# Fitting a minibinder to a Legionella nuclease

How can a small protein grip a surface that mixes positive charge with exposed aromatic rings? This site on a nuclease from Legionella geestiana poses that problem. Its arginines and lysines offer both charged tips and greasy stems, while its rings and polar groups need partners of their own. Everything said here about structures and binding comes from computed predictions, not measurements.

Target sequence: MTAPVYWVYILECENDSLYTGYTTNLLRRFEEHKRGIRCRYTRSFKPRAIAGAWYTEDRGQALSMERFLKSLGKAQKLAFITAPERLVEHFAHRGPVLIWEERDRQEVENGTQGMAGE

Starting 92-residue binder: DEDEDEEEFDLGGGPFEAYLRAPGEAGMAFRIAEKVLRSGVRSAPVRRLYRAYRDDDLAEAFDFLFDNLEDLVDPRVRALLTPEERAFVAAQ

Predicted complex (target, then binder):
């Protein structure tokens, strides 16, 4: 049994806007957004992609990261999408934060997501 | 500091203008949000909505509007709404 993992993510939506969210299961939540489930905004403006995502074993850190990203305007969010390690550096003093990349998809579903407990 | 003046909002050329004519729930929401911002009401919720507008944060503005409709749509704002918009607010 692995420790739970908490995700903070930014979606790129069909209207070029950015949506910031928090979840315990990144890929399941992304599928929910695509179906318009439990988010009024992405029901109206469907997501095109996960523009960036980060994860940690510390729930409080994840919530702080979500709050921080939500406080940013679009241009600042884009800066973190372009250079995701800068968000890691911004929060590094609070414990390890890892960056999600498309190549990690299988590990998230099998190992890292197993850290969050499916 | 000028952006946080209690009495003045800069609404010229706002990022929401492209969405004001959108159909459905989203367009309705942004039209209501713009009327809130132009109403002259300067309560704390209205100022927070303004910051999301100013910063081109469409998702924050949208979510905040729906989560705070009763605080944002006071009698002065309601007077600016069309009957269709009032019905939309009442249904939420």
């Amino acid at each position: 049994m692995t420790a739970p993992v908490y995700w903070v993510y930014i979606l790129e939506c069909e209207n070029d806007s950015l949506y910031t969210g928090y979840t315990t299961n990144l890929l399941r939540r992304f599928e929910e957004h695509k179906r318009g489930i439990r988010c009024r905004y992405t029901r109206s403006f469907k997501p095109r992609a996960i523009a960036g995502a980060w994860y940690t074993e510390d729930r409080g850190q994840a919530l702080s990261m979500e709050r921080f990203l939500k406080s940013l305007g679009k241009a600042q969010k884009l800066a973190f999408i372009t250079a995701p390690e800068r968000l890691v550096e911004h929060f590094a003093h609070r414990g390890p934060v890892l960056i999600w990349e498309e190549r990690d998809r299988q590990e998230v579903e099998n190992g890292t997501q197993g850290m969050a407990g499916e | 500091d000028e952006d946080e003046d209690e009495e003045e909002f800069d609404l010229g050329g706002g990022p929401f203008e492209a969405y004001l004519r959108a159909p459905g729930e989203a367009g309705m929401a942004f039209r209501i949000a713009e009327k809130v911002l132009r109403s002259g009401v300067r309560s704390a919720p209205v100022r927070r909505l303004y910051r999301a507008y100013r910063d081109d944060d469409l998702a924050e503005a949208f979510d905040f509007l729906f989560d705070n409709l009763e605080d944002l749509v006071d009698p002065r704002v309601r007077a600016l709404l069309t009957p269709e918009e009032r019905a939309f607010v009442a249904a939420q």

Each variant is built from, and compared with, the parent: the best design so far.

## 1. A52F

Ala52, in the binder's second helix, has no stable contact with the target. What does a phenyl ring do here?

Prediction: The change is computed to be favorable and enters the parent. Phe52 only grazes target Lys70, while binder Glu25 gains a salt bridge to target Arg43. The benefit may be indirect, perhaps through how the binder sits.

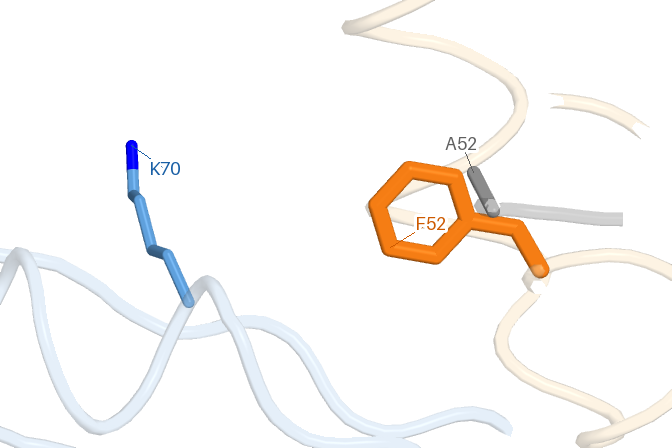
A52F beside target Lys70, with the old side chain gray, the new one orange and target residues blue. In every panel, a dashed line is a polar contact in that particular model; the text counts only contacts that most of the models share.

## 2. Y19W

Binder Tyr19, in a loop, lies against target Asn15 and Phe45 and hydrogen-bonds to the Asn15 backbone. How does a larger ring fare?

Prediction: The swap is predicted to be harmless but no gain, so the parent stays. Trp19 loses these contacts, but binder Ala22 now meets Phe45, which may compensate.

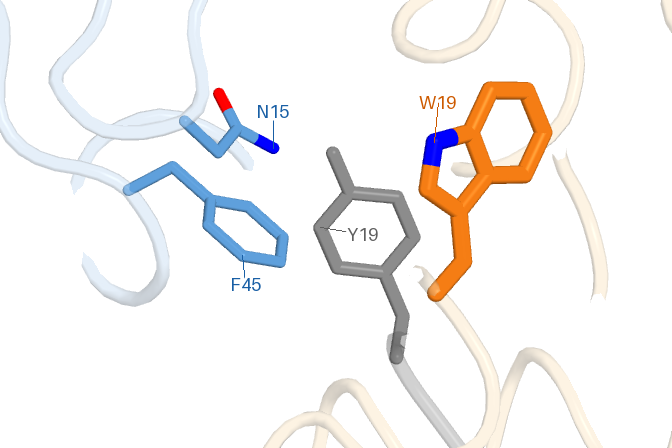
Y19W with target Asn15 and Phe45.

## 3. F52D

Binder Phe52 just brushes target Lys70. What happens with an acid near that lysine?

Prediction: The variant is inferior by the score and cannot be placed reliably on the target. Since Phe outdoes Ala and Asp falls short of Phe, nonpolar bulk may matter more here than complementary charge.

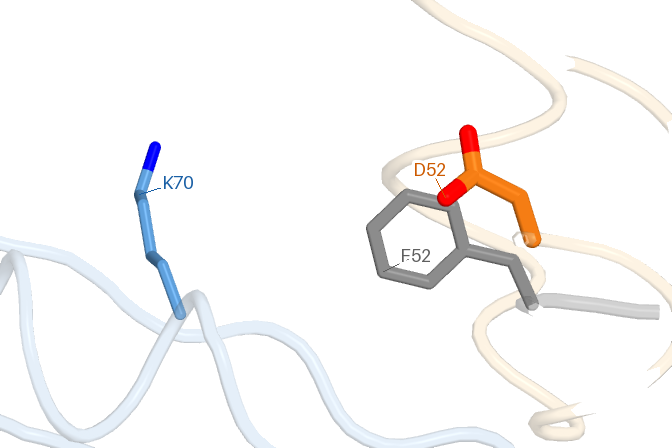
F52D with target Lys70.

## 4. F52Y/D56Y/A59M

Binder Phe52 skims target Lys70, loop residue Asp56 rests against Lys74, and Ala59 in the third helix meets target Tyr19 and Tyr41. What follows from enlarging all three?

Prediction: Together they are computed to be strongly unfavorable, and the binder's placement is uncertain. Crowding at Ala59 is plausible, but no single change can be blamed.

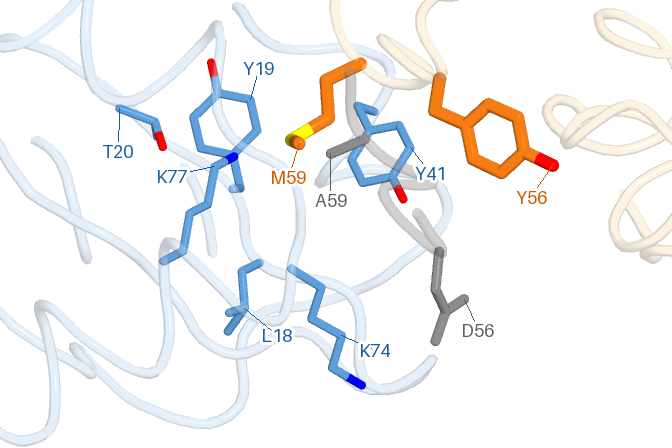
A59M and D56Y with target Tyr19, Tyr41, Lys74 and Lys77.

## 5. A22M

Binder Ala22, in a loop, has no lasting target contact in the parent. What about a longer, nonpolar side chain?

Prediction: Methionine is predicted to be helpful and is kept. It settles against target Phe45, and binder Tyr19 gains a hydrogen bond to Asn15. The flexible chain probably covers more of the exposed ring than alanine can.

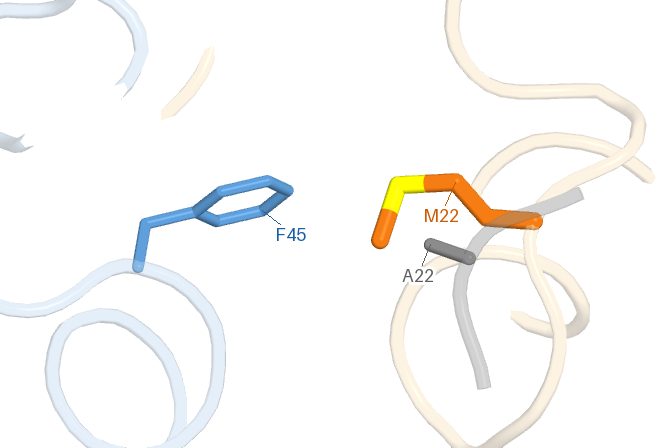
A22M with target Phe45.

## 6. F30R

Phe30, in the binder's first helix, also leans on target Phe45. How does arginine compare?

Prediction: By the score, this variant is inferior. Arg30 makes no persistent target contact, suggesting that a charged chain is a poor substitute for ring-to-ring packing.

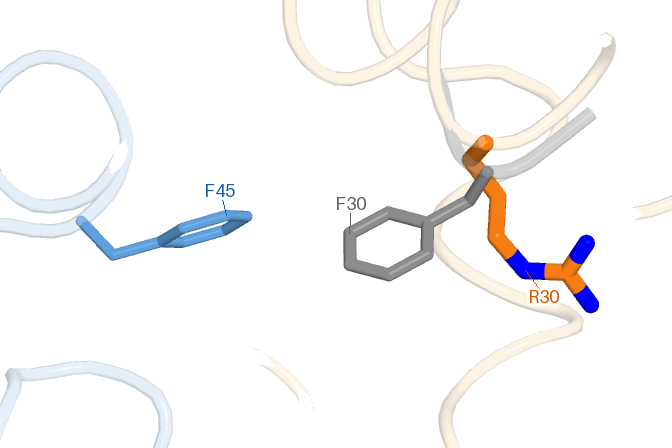
F30R with target Phe45.

## 7. A26T/D55K/F62Y

Binder Ala26, in the first helix, touches target Phe45. Asp55, in the second, meets Gly73 and shares a backbone hydrogen bond with Lys74. Phe62, in the third, lies against Arg40 and Tyr41. What do two hydroxyls and a charge reversal bring?

Prediction: The combination is predicted to be very harmful. Thr26 and Tyr62 keep their packing, and both hydrogen-bond to target Ser44. Lys55 shifts its bonding to the Ser71 backbone, while binder Asp56 loses Lys74 and Leu58 loses Ser17. The new bonds apparently cannot offset the disruption, though its source is not isolated.

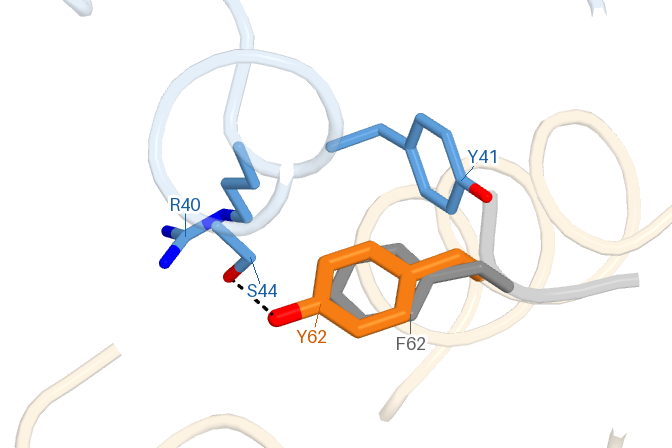
F62Y with target Arg40, Tyr41 and Ser44.

## 8. E25R

Glu25, in the binder's first helix, forms salt bridges with target Arg40 and Arg43. What if its charge is reversed?

Prediction: The reversal is computed to be strongly unfavorable. Arg25 loses both bridges, probably repelled by the arginines. Binder Asp67 picks up Arg40, but Gln92 loses its hydrogen bond to that residue and Leu58 leaves Ser17.

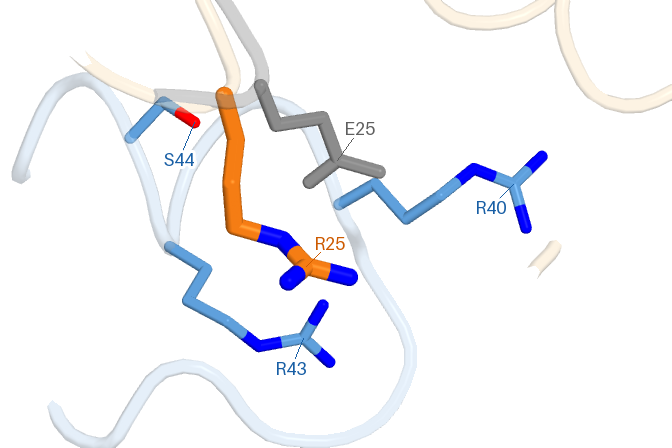
E25R with target Arg40, Arg43 and Ser44.

## 9. E25L/F62H/Q92H

All three binder residues engage target Arg40: Glu25 by a salt bridge, Phe62 by packing and the terminal Gln92 by a hydrogen bond. How do leucine and two histidines serve?

Prediction: The trio is inferior by the score. Leu25 touches Arg40 without salt bridges, His62 retains Arg40 and Tyr41, and His92 only brushes Arg40. Lost polar pairing is a likely cost, though the changes cannot be separated.

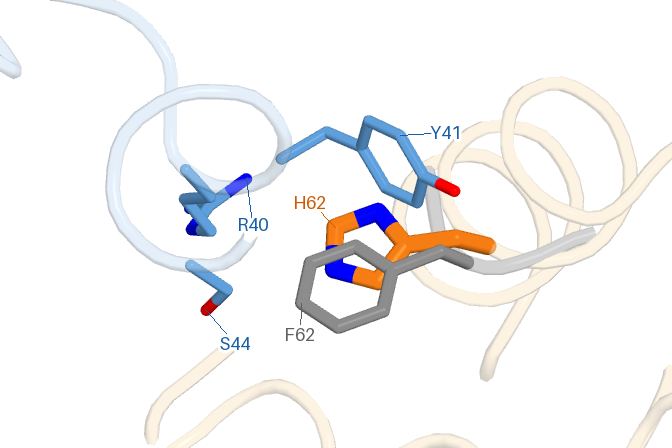
F62H with target Arg40, Tyr41 and Ser44.

## 10. F66Q

Phe66, in the binder's third helix, rests against target Arg40. What does a polar amide do instead?

Prediction: Glutamine is predicted to be harmful. It still touches Arg40, but binder Gln92 loses its hydrogen bond there. A phenyl face may hold the arginine in place better.

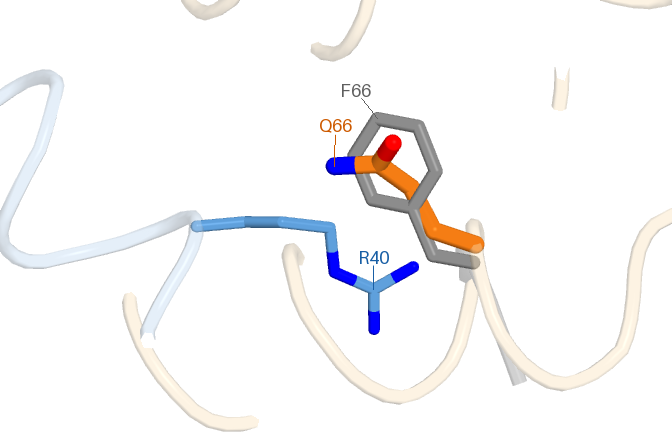
F66Q with target Arg40.

## 11. F66W

The parent still has Phe66 against target Arg40. How does a broader aromatic face compare?

Prediction: This change is computed to be unfavorable. Trp66 keeps the contact, so contacts alone do not explain it. With glutamine also falling short, phenylalanine's particular size and shape seem to matter.

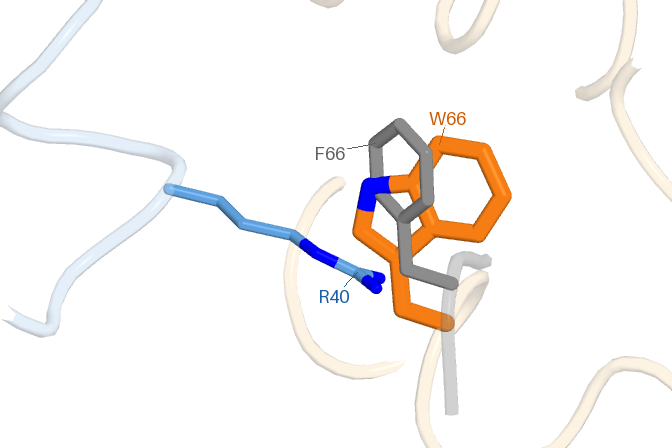
F66W with target Arg40.

## 12. L58Y

Leu58, in the binder's third helix, nestles against target Ser17 and Tyr41. What happens with tyrosine?

Prediction: The score rates this variant far inferior. Tyr58 loses Ser17 and hardly reaches Tyr41, suggesting that the long, rigid ring does not fit leucine's space.

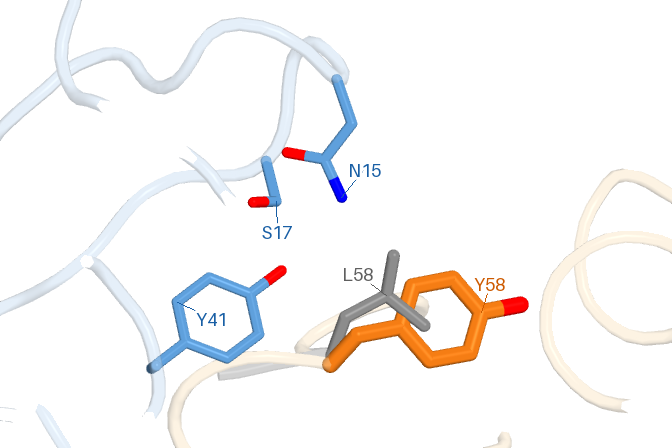
L58Y with target Asn15, Ser17 and Tyr41.

## 13. D57N

Binder Asp57, in a loop, forms a salt bridge with target Lys77. What does its neutral counterpart do?

Prediction: Asparagine is predicted to be helpful and joins the parent. It hydrogen-bonds to Lys77 and to the backbone of target Lys70 and Leu72. Unlike a carboxylate, an amide can donate hydrogen bonds to backbone carbonyls, which probably outweighs the lost charge pairing.

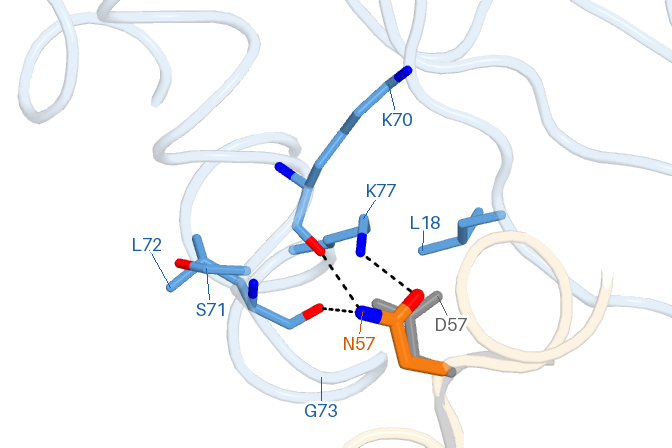
D57N with target Lys70, Leu72 and Lys77.

## 14. R38Y

Arg38, in the binder's first helix, has no regular target partner. Does tyrosine alter anything?

Prediction: The change is computed to be roughly neutral and is not adopted. Tyr38 finds no partner either, and binder Ala26 loses touch with target Phe45 at little apparent cost.

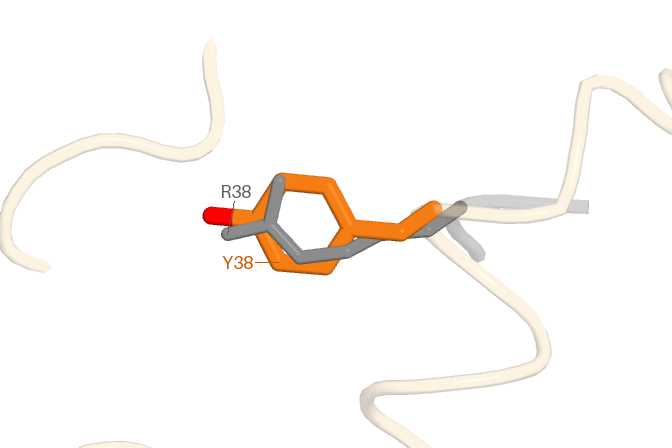
R38Y, with no target residue near enough to draw.

## 15. L58I/A59Y/F66L

Binder Leu58 touches target Ser17, Ala59 meets target Tyr19 and Tyr41, and Phe66 contacts Arg40. What comes of reshaping this helix face?

Prediction: The set is predicted to be very harmful, and no trustworthy binding arrangement emerges. Both variants that enlarge Ala59 fare poorly, hinting at tight space, but each carries other changes.

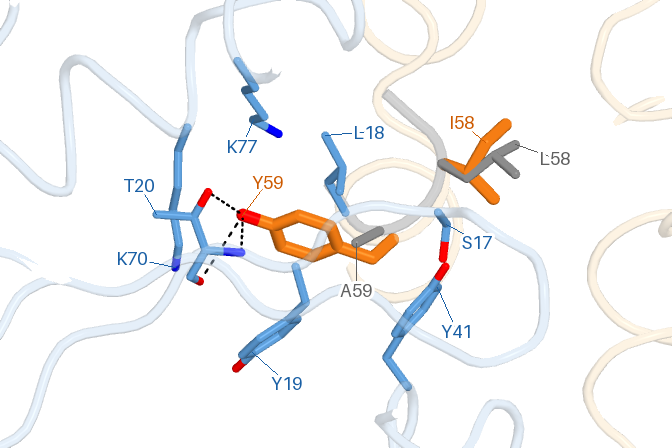
A59Y and L58I with target Ser17, Tyr19 and Tyr41.

## 16. D5E/G14M/D67E

Binder loop residues Asp5 and Gly14, and Asp67 in the third helix, all lack stable target contacts. What is the effect of lengthening them?

Prediction: The variant is superior by the score and becomes the parent. None of the new residues holds a target contact, so the gain is unexplained and cannot be assigned to any one change.

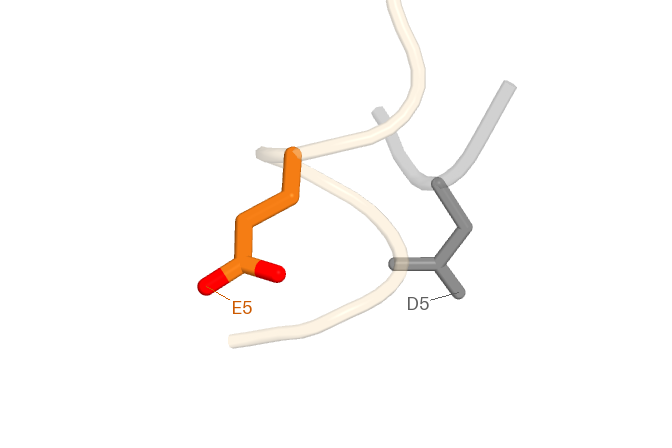
D5E, with the old binder overlaid on the new pose and no target residue near enough to draw.

## The resulting design

The best design carries D5E/G14M/A22M/A52F/D57N/D67E. It is far superior to the start by the score, and its interface is predicted with confidence.

Final sequence: DEDEEEEEFDLGGMPFEAYLRMPGEAGMAFRIAEKVLRSGVRSAPVRRLYRFYRDDNLAEAFDFLFENLEDLVDPRVRALLTPEERAFVAAQ

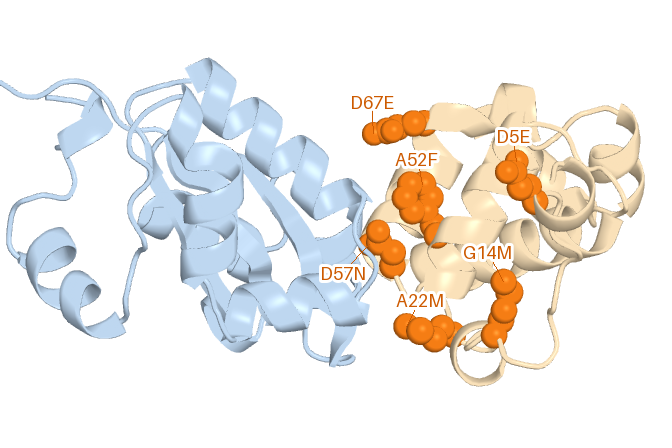
The final complex, target pale blue and binder pale orange, with side chains that differ from the start as orange spheres.

## What this target wants

Around target Phe45, the predictions favor a largely nonpolar cover of binder Tyr19, Met22, Ala26 and Phe30. For target Arg40 and Arg43 they favor an acid at binder position 25, with Phe62 and Phe66 against Arg40 and Gln92 hydrogen-bonding to it.

Near target Lys70 through Lys77, they favor an amide at binder position 57 that can bond to the backbone, alongside Asp55 and Asp56 at Lys74. Phe52 is also preferred, despite little direct contact. Compact Leu58 suits target Ser17, and Ala59 appears to suit target Tyr19 and Tyr41.

The predictions argue against arginine at binder positions 25 and 30, aspartate at 52, tyrosine at 58, glutamine or tryptophan at 66 and, more tentatively, extra bulk at 59.